# Shaping a nanobody against a RusA endonuclease

The target is a RusA family crossover junction endodeoxyribonuclease from *Clostridioides mangenotii*. Enzymes of this family cut four-way DNA junctions.

Target sequence: MLKVEFTIPGECVSKDRPRFDNGHARTTGKTRYFEQSIKYLYGKRHYFEGLIKVSIHIYSKKPKKPSYLRPTKKDIDNMVKAVLDGLNGKAFKDDRYICELHASKHYAEEARTVVVIEDL

The site lies along a helical stretch of the target, from G29 to L41, and takes in a nearby strand and loop around P9.

Starting nanobody (VHH): EVQLLESGGGLVQPGGSLRLSCAASGFPFSVFAMSWVRQAPGKGPEWVSGIFFDGRETYYADSVQGRFTISRDNSKNTLYLQMNSLRAEDTAVYYCARQGLPPPSDDLFKGNYDSRGQGTLVTVSS

The two are predicted to dock like this:
Amino acid sequence: MLKVEFTIPGECVSKDRPRFDNGHARTTGKTRYFEQSIKYLYGKRHYFEGLIKVSIHIYSKKPKKPSYLRPTKKDIDNMVKAVLDGLNGKAFKDDRYICELHASKHYAEEARTVVVIEDL
Amino acid sequence: EVQLLESGGGLVQPGGSLRLSCAASGFPFSVFAMSWVRQAPGKGPEWVSGIFFDGRETYYADSVQGRFTISRDNSKNTLYLQMNSLRAEDTAVYYCARQGLPPPSDDLFKGNYDSRGQGTLVTVSS
Repeated sequence: MLKVEFTIPGECVSKDRPRFDNGHARTTGKTRYFEQSIKYLYGKRHYFEGLIKVSIHIYSKKPKKPSYLRPTKKDIDNMVKAVLDGLNGKAFKDDRYICELHASKHYAEEARTVVVIEDL
Repeated sequence: EVQLLESGGGLVQPGGSLRLSCAASGFPFSVFAMSWVRQAPGKGPEWVSGIFFDGRETYYADSVQGRFTISRDNSKNTLYLQMNSLRAEDTAVYYCARQGLPPPSDDLFKGNYDSRGQGTLVTVSS
């Protein structure tokens, strides 16, 4: 039974584009680069071959005047999708083998995404 | 060890052209987005152009749009900048810069560089 804890530095991206007034195509390139970054950063870590549990804890830098105790600007499901797409084929064969998925988003002094993958 | 080696700079007359090259080694070039950044004498750094890791999207500062073309050849680990219709205000040291991983949250190409070369001087003078 293996457990891998893996930290992606920096701000997490959202796979889907939320409603923005600016409409720029940069989101597509940014998402592809984020996913490529995850594959590179995961590196030589364990490749999971069976049923797994994945936990994803996302930390964003606090804005100067936050409206809430936790981040609300990006939908957590779209952020999770971006992370899992980066890990797919690198940390595990296919995300269909994820039987438990936990996610949270928080403010922190240092932006990062903590991923825990473990055998079931 | 990351190495970025710029070349192709020189003296050119206004209206002329130059092609800059940047040879990359010590890292998987095709993983990283890349930029050209320039610094004119007595001024701060100015972002010129950027290109995503797969070469599919390119971006340019307003000052060079339509005159400069960024490209990359991932099989040769080389970044390029084709500079046409050069002007005196293009005189600067040009740096090849590697974008950090992961990308910044807002503007990918605004200053999140984790490595750059020593630069190549471009002088545009009549």

Numbering is sequential along each chain and follows no antibody scheme. The binder meets the site with its loops CDR1, CDR2 and CDR3. Each trial edits the baseline, meaning the best design so far. All structures and binding outcomes here are computed predictions, not measurements.

## 1. V31I and E57D

The binder's V31, in CDR1, rests against target Y40. Its E57, in CDR2, forms a salt bridge with target R32 and a hydrogen bond to the backbone of G29. With V31I and E57D, the binder is predicted to bind much as before, so neither edit is kept.

I31 touches target Q36 as well as Y40, while the shorter D57 keeps the salt bridge but loses the hydrogen bond. Binder F52 gains contact with target K30, and binder S105 lets go of E11 and K30. These gains and losses may cancel.

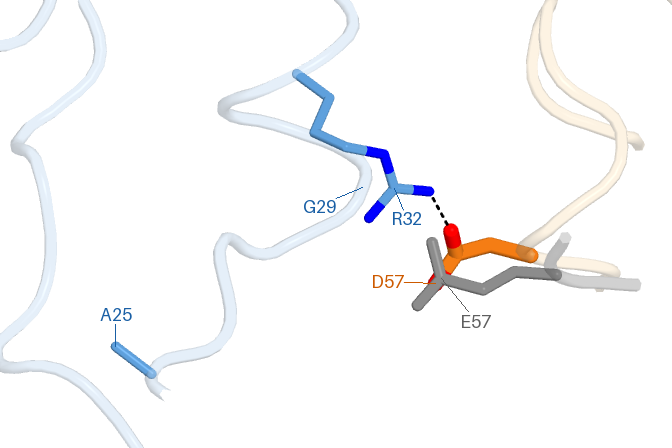
E57D near target A25, G29 and R32, with the old side chain gray, the new one orange and target residues blue. Each close-up shows one of several predicted models, with close polar atoms joined by dashes; a bond that most other predictions lack is treated as absent in the text.

## 2. E57L and P102L

Leucine replaces both binder E57, the partner of target G29 and R32, and P102 in CDR3, which touches target P9. Together the edits make predicted binding worse, and the baseline stands.

The complex cannot be modelled reliably. Losing the salt bridge is a plausible cost, but neither edit can be singled out.

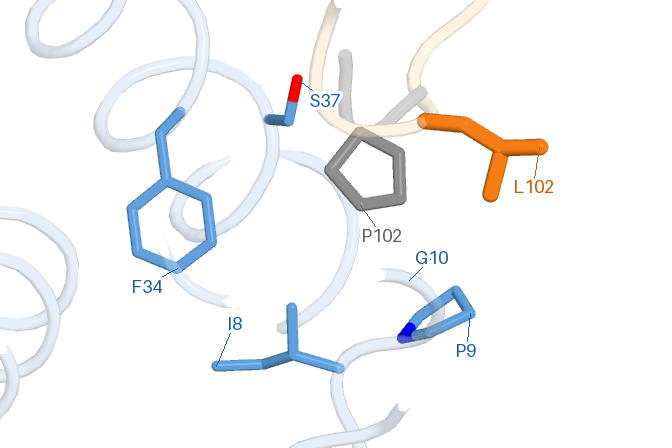
P102L beside target I8, P9, G10, F34 and S37.

## 3. S105T

In CDR3, S105 touches target E11 and has a backbone hydrogen bond with K30. For the S105T variant, we'd expect binding on par with the baseline's, so serine stays.

T105 makes no lasting contact with the target, which suggests that the serine's contacts contribute little.

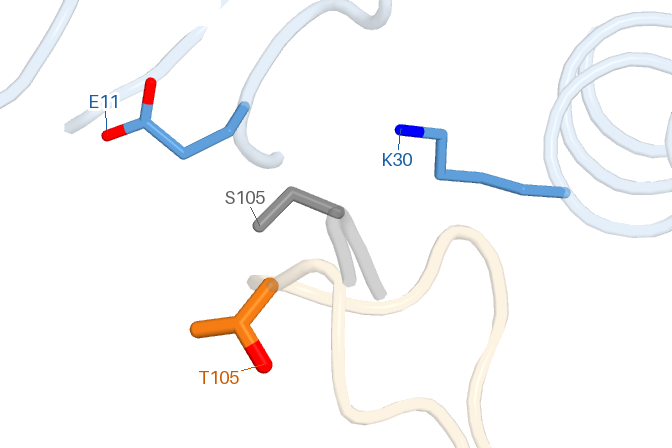
S105T with target E11 and K30.

## 4. V31L

Binder V31 lies against the ring of target Y40. If the binder undergoes V31L, its complex is predicted to form less readily, and the edit is dropped.

The variant's placement is too uncertain to read contacts from. Valine and the isoleucine of trial 1 both branch next to the backbone, whereas leucine branches farther out, so shape may matter here.

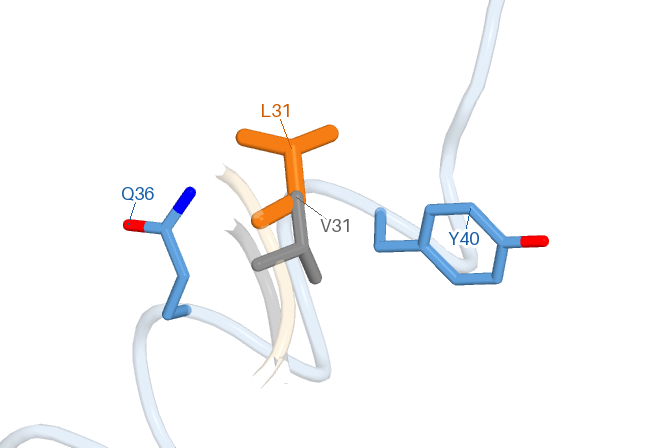
V31L with target Q36 and Y40.

## 5. A33I and E57D

The binder's A33, in CDR1, sits against target Y33 and makes a backbone hydrogen bond with it. Binder E57 engages target G29 and R32. The prediction for A33I with E57D is a regression from the baseline, and both are set aside.

No dependable arrangement emerges. Isoleucine might crowd target Y33, although this pair of edits cannot establish that.

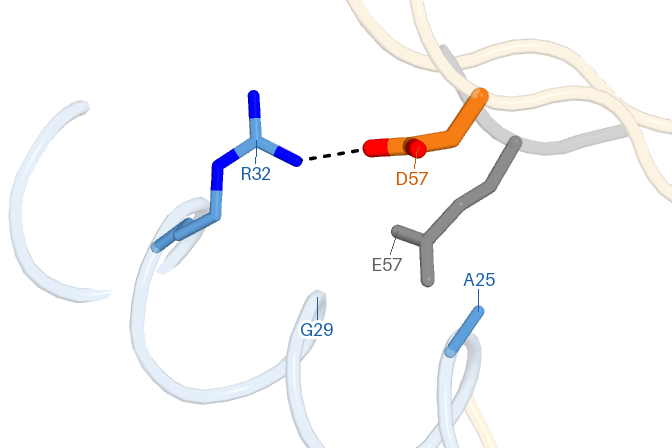
E57D alongside target A25, G29 and R32.

## 6. L101Q

L101, in CDR3, lies along the target helix against Y33, S37 and Y40. With L101Q, the prediction is that the binder may well bind less avidly, so leucine remains.

The model gives no trustworthy position for Q101. A polar amide is probably a poor substitute for a hydrocarbon side chain beside aromatic rings.

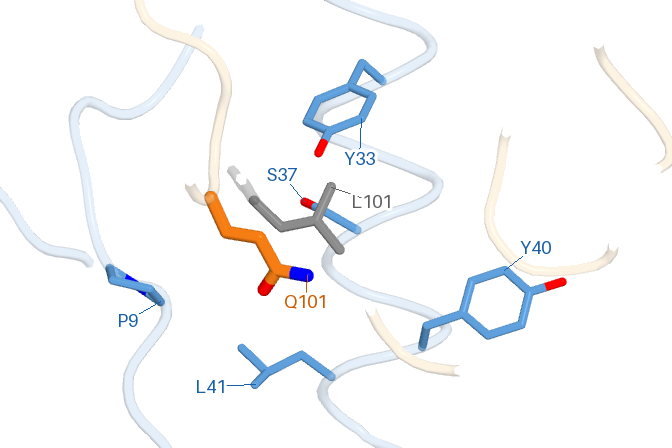
L101Q among target P9, Y33, S37, Y40 and L41.

## 7. P102F

Binder P102 touches target P9. P102F makes the binder bind better in the prediction, and this variant becomes the baseline.

F102 reaches I8 and P9 on the target's strand and F34, S37, I38 and L41 on its helix. Burying a phenyl ring in this largely nonpolar patch likely explains the gain. The rest of CDR3 adjusts too: L101 gains a backbone hydrogen bond with target S37, and D106 a salt bridge with target K30, while P103 and S105 lose their contacts.

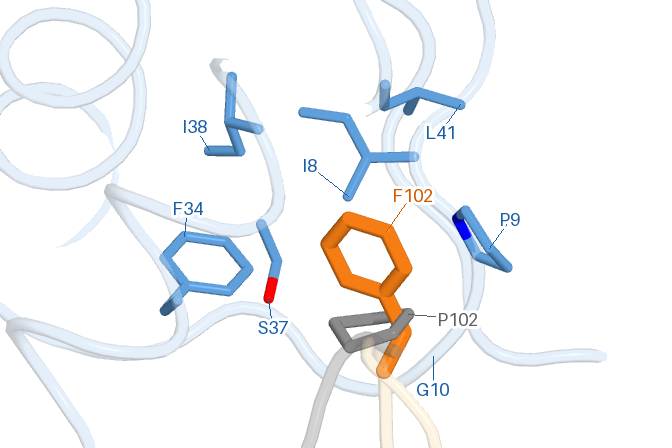
P102F among target I8, P9, F34, S37, I38 and L41.

## 8. R56G

R56, in CDR2, leans on target R32, bringing positive charges close together. For the R56G variant, we'd expect weaker binding than the baseline's, so arginine stays.

G56 has no stable target contact, and binder F52 loses touch with target K30. The arginine's packing may outweigh the repulsion, or glycine may loosen the loop.

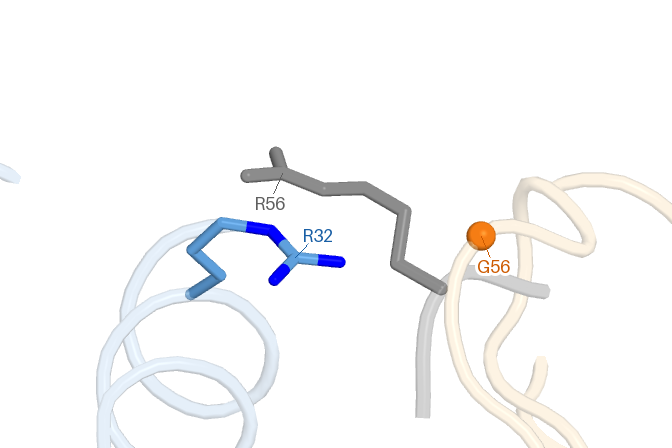
R56G next to target R32.

## 9. F53L

F53, in CDR2, presses against target R32, Y33 and Q36. After F53L, the complex is expected to form less readily, and the baseline is unchanged.

L53 still touches target Y33 and Q36 but not R32. Binder F32 gains contact with target Y40. However, the backbone hydrogen bond from binder A33 to target Y33 disappears, as do the contact of binder F52 with K30 and the close approach of binder R56 to R32. Leucine may alter how the neighbouring loops sit.

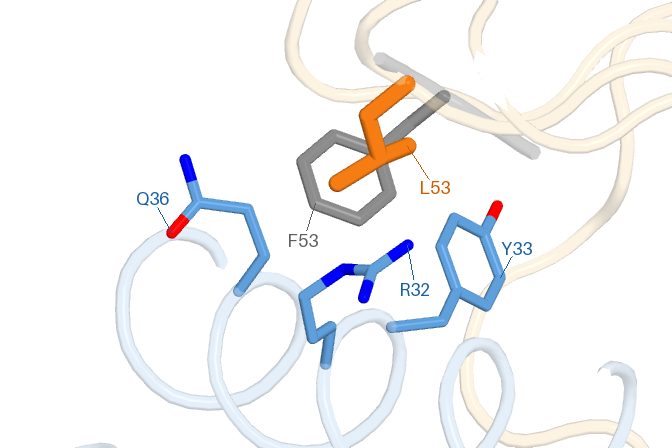
F53L with target R32, Y33 and Q36.

## 10. F53S

This edit puts a small polar residue in place of the same binder ring, which touches target R32, Y33 and Q36. The prediction for F53S is essentially no change from the baseline, and F53 is retained.

S53 touches only target Y33, but the surrounding contacts survive, and binder V31 gains a backbone hydrogen bond with target Q36. The ring thus seems dispensable, and leucine's penalty more likely comes from disturbing its neighbours.

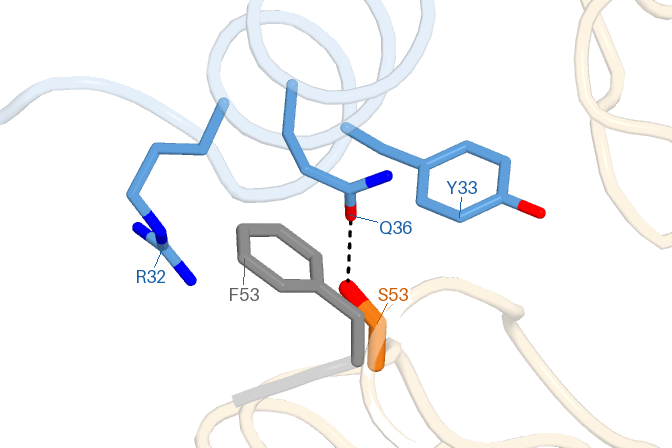
F53S with target R32, Y33 and Q36.

## 11. F102Y

Binder F102 nestles among target I8, P9, F34, S37, I38 and L41, and tyrosine adds a hydroxyl to its tip. With F102Y, the binder is predicted to bind far less avidly, so the edit is discarded.

Y102 retains only target P9 and L41. The patch probably lacks the room or a hydrogen-bonding partner for a buried hydroxyl.

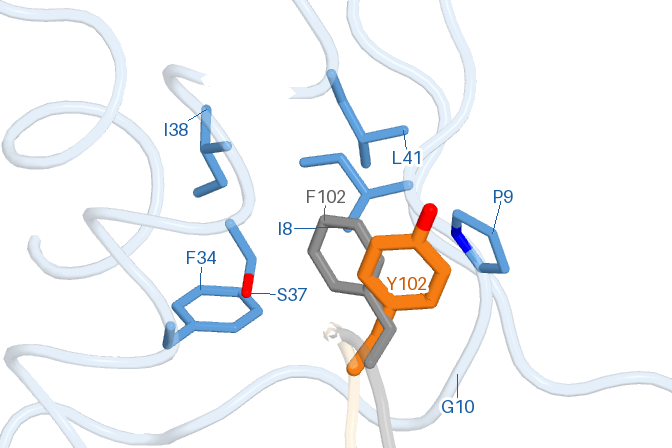
F102Y among target I8, P9, F34, S37, I38 and L41.

## 12. F109I

F109, in CDR3, only grazes target R26. F109I makes modelled binding worse, and phenylalanine stays.

I109 has no persistent target contact, and the salt bridge between binder D106 and target K30 is lost. F109 may help indirectly by supporting the shape of CDR3.

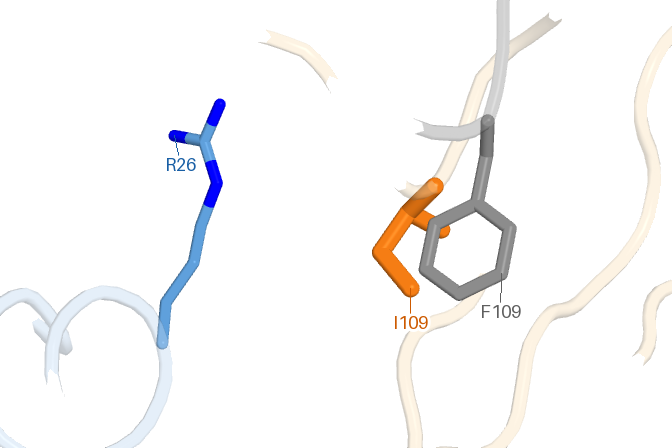
F109I near target R26.

## 13. G100P

G100, in CDR3, makes a backbone hydrogen bond with target Y33. For the G100P variant, we'd expect stronger binding than the baseline's, and the edit is carried forward alongside P102F.

P100 makes the same bond, so the contacts do not explain the gain. Proline restricts the backbone and may hold the loop nearer its bound shape.

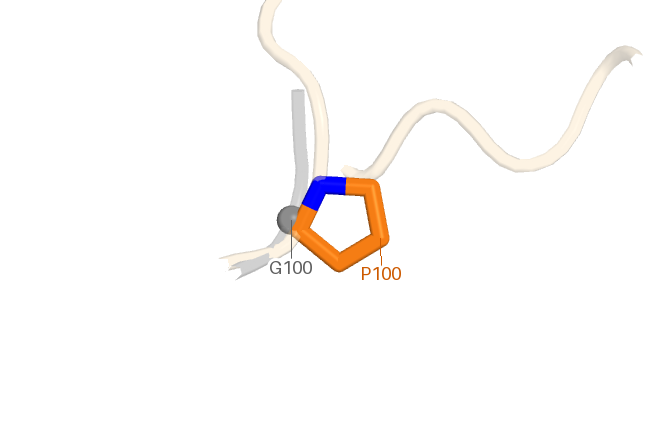
G100P, with no target residue close enough to be drawn.

## 14. P104A

P104, also in CDR3, brushes target E11. If the binder undergoes P104A, its complex is predicted to form about as readily, so the baseline stands.

A104 touches E11 just as lightly. This peripheral position appears to have little need of proline's rigidity.

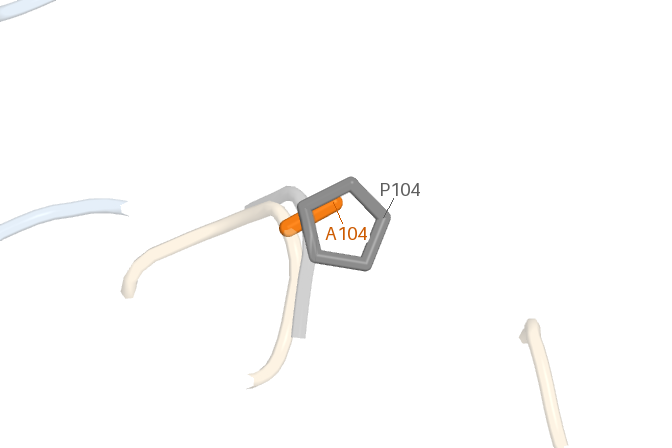
P104A, with no target residue within drawing range.

## 15. F102Y and D106G

Binder F102 fills the patch between the target's strand and helix. In the current baseline, binder D106 forms salt bridges with target K30 and K74, plus a backbone hydrogen bond with K30. The prediction for F102Y with D106G is a large regression, and neither is kept.

Y102 touches target I8, P9, S37 and L41 but misses F34 and I38. G106 merely skims target E11 and K30, and binder E57 loses its salt bridge with R32. Given trial 11, tyrosine could account for much of the loss, leaving the cost of D106G unknown.

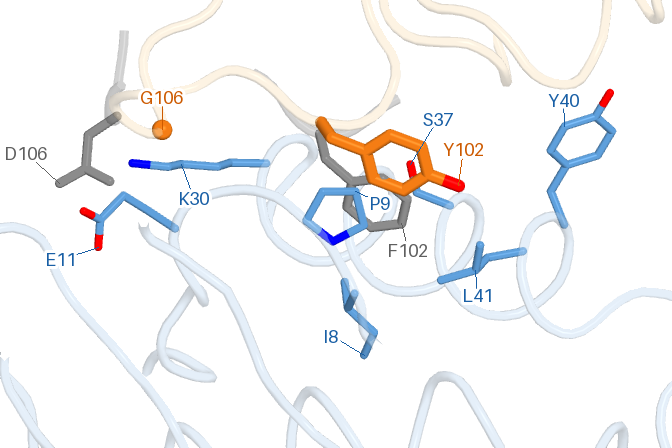
F102Y and D106G with target I8, P9, E11, K30, S37, Y40 and L41.

## 16. F52Y and E57D

In CDR2, F52 lies against target G29, K30 and Y33, while E57 bonds to target G29 and R32. With F52Y and E57D, the binder is predicted to bind more avidly, and both edits enter the baseline.

Y52 keeps the same neighbours. D57 holds the salt bridge with target R32 but loses the hydrogen bond to G29, and binder D106 loses its backbone bond with K30. These contacts do not explain the improvement, and neither edit is tested alone.

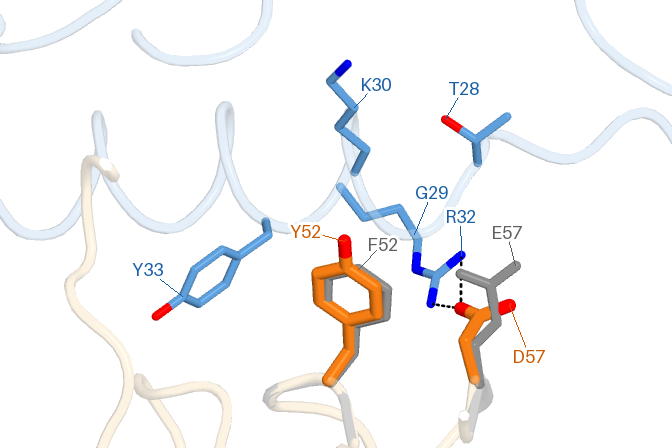
F52Y and E57D with target T28, G29, K30, R32 and Y33.

## The best design

The best design carries F52Y, E57D, G100P and P102F. It is predicted to bind far better than the starting nanobody, and its interface is modelled with confidence.

Final sequence: EVQLLESGGGLVQPGGSLRLSCAASGFPFSVFAMSWVRQAPGKGPEWVSGIYFDGRDTYYADSVQGRFTISRDNSKNTLYLQMNSLRAEDTAVYYCARQPLFPPSDDLFKGNYDSRGQGTLVTVSS

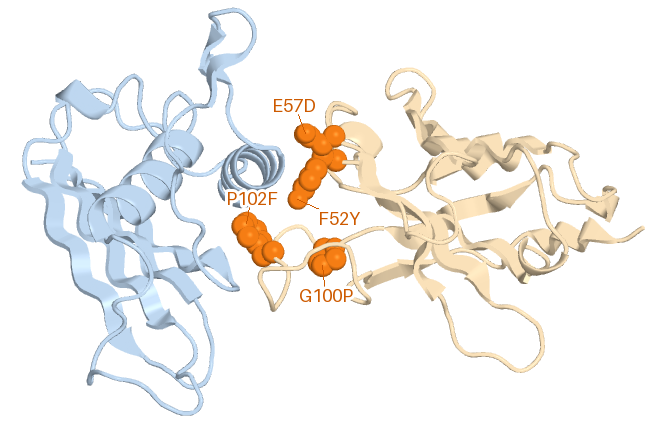
The whole final complex, with the target pale blue, the binder pale orange and side chains that differ from the start as orange spheres.

## What this target wants from a binder

The predictions favor a nonpolar centre in CDR3: phenylalanine at 102 between the target's strand and helix, leucine at 101 along the helix, and proline at 100. Target Y33 is a hub, touched by binder A33, Y52, F53, L101 and L108 and held by backbone hydrogen bonds with A33, Q99 and P100. Binder P28 and V31 cover target Y40.

Around this centre, the favored design sets acidic side chains against positive ones, with binder D54 and D57 facing target R32 and binder D106 facing target K74. Tyrosine at 52 and aspartate at 57 are supported only as a pair.

In the binder, the predictions argue most strongly against tyrosine at 102. They also disfavor glutamine at 101, leucine at 31 or 53, glycine at 56 and isoleucine at 109. Serine at 53, alanine at 104 and threonine at 105 are tolerated but bring no predicted gain.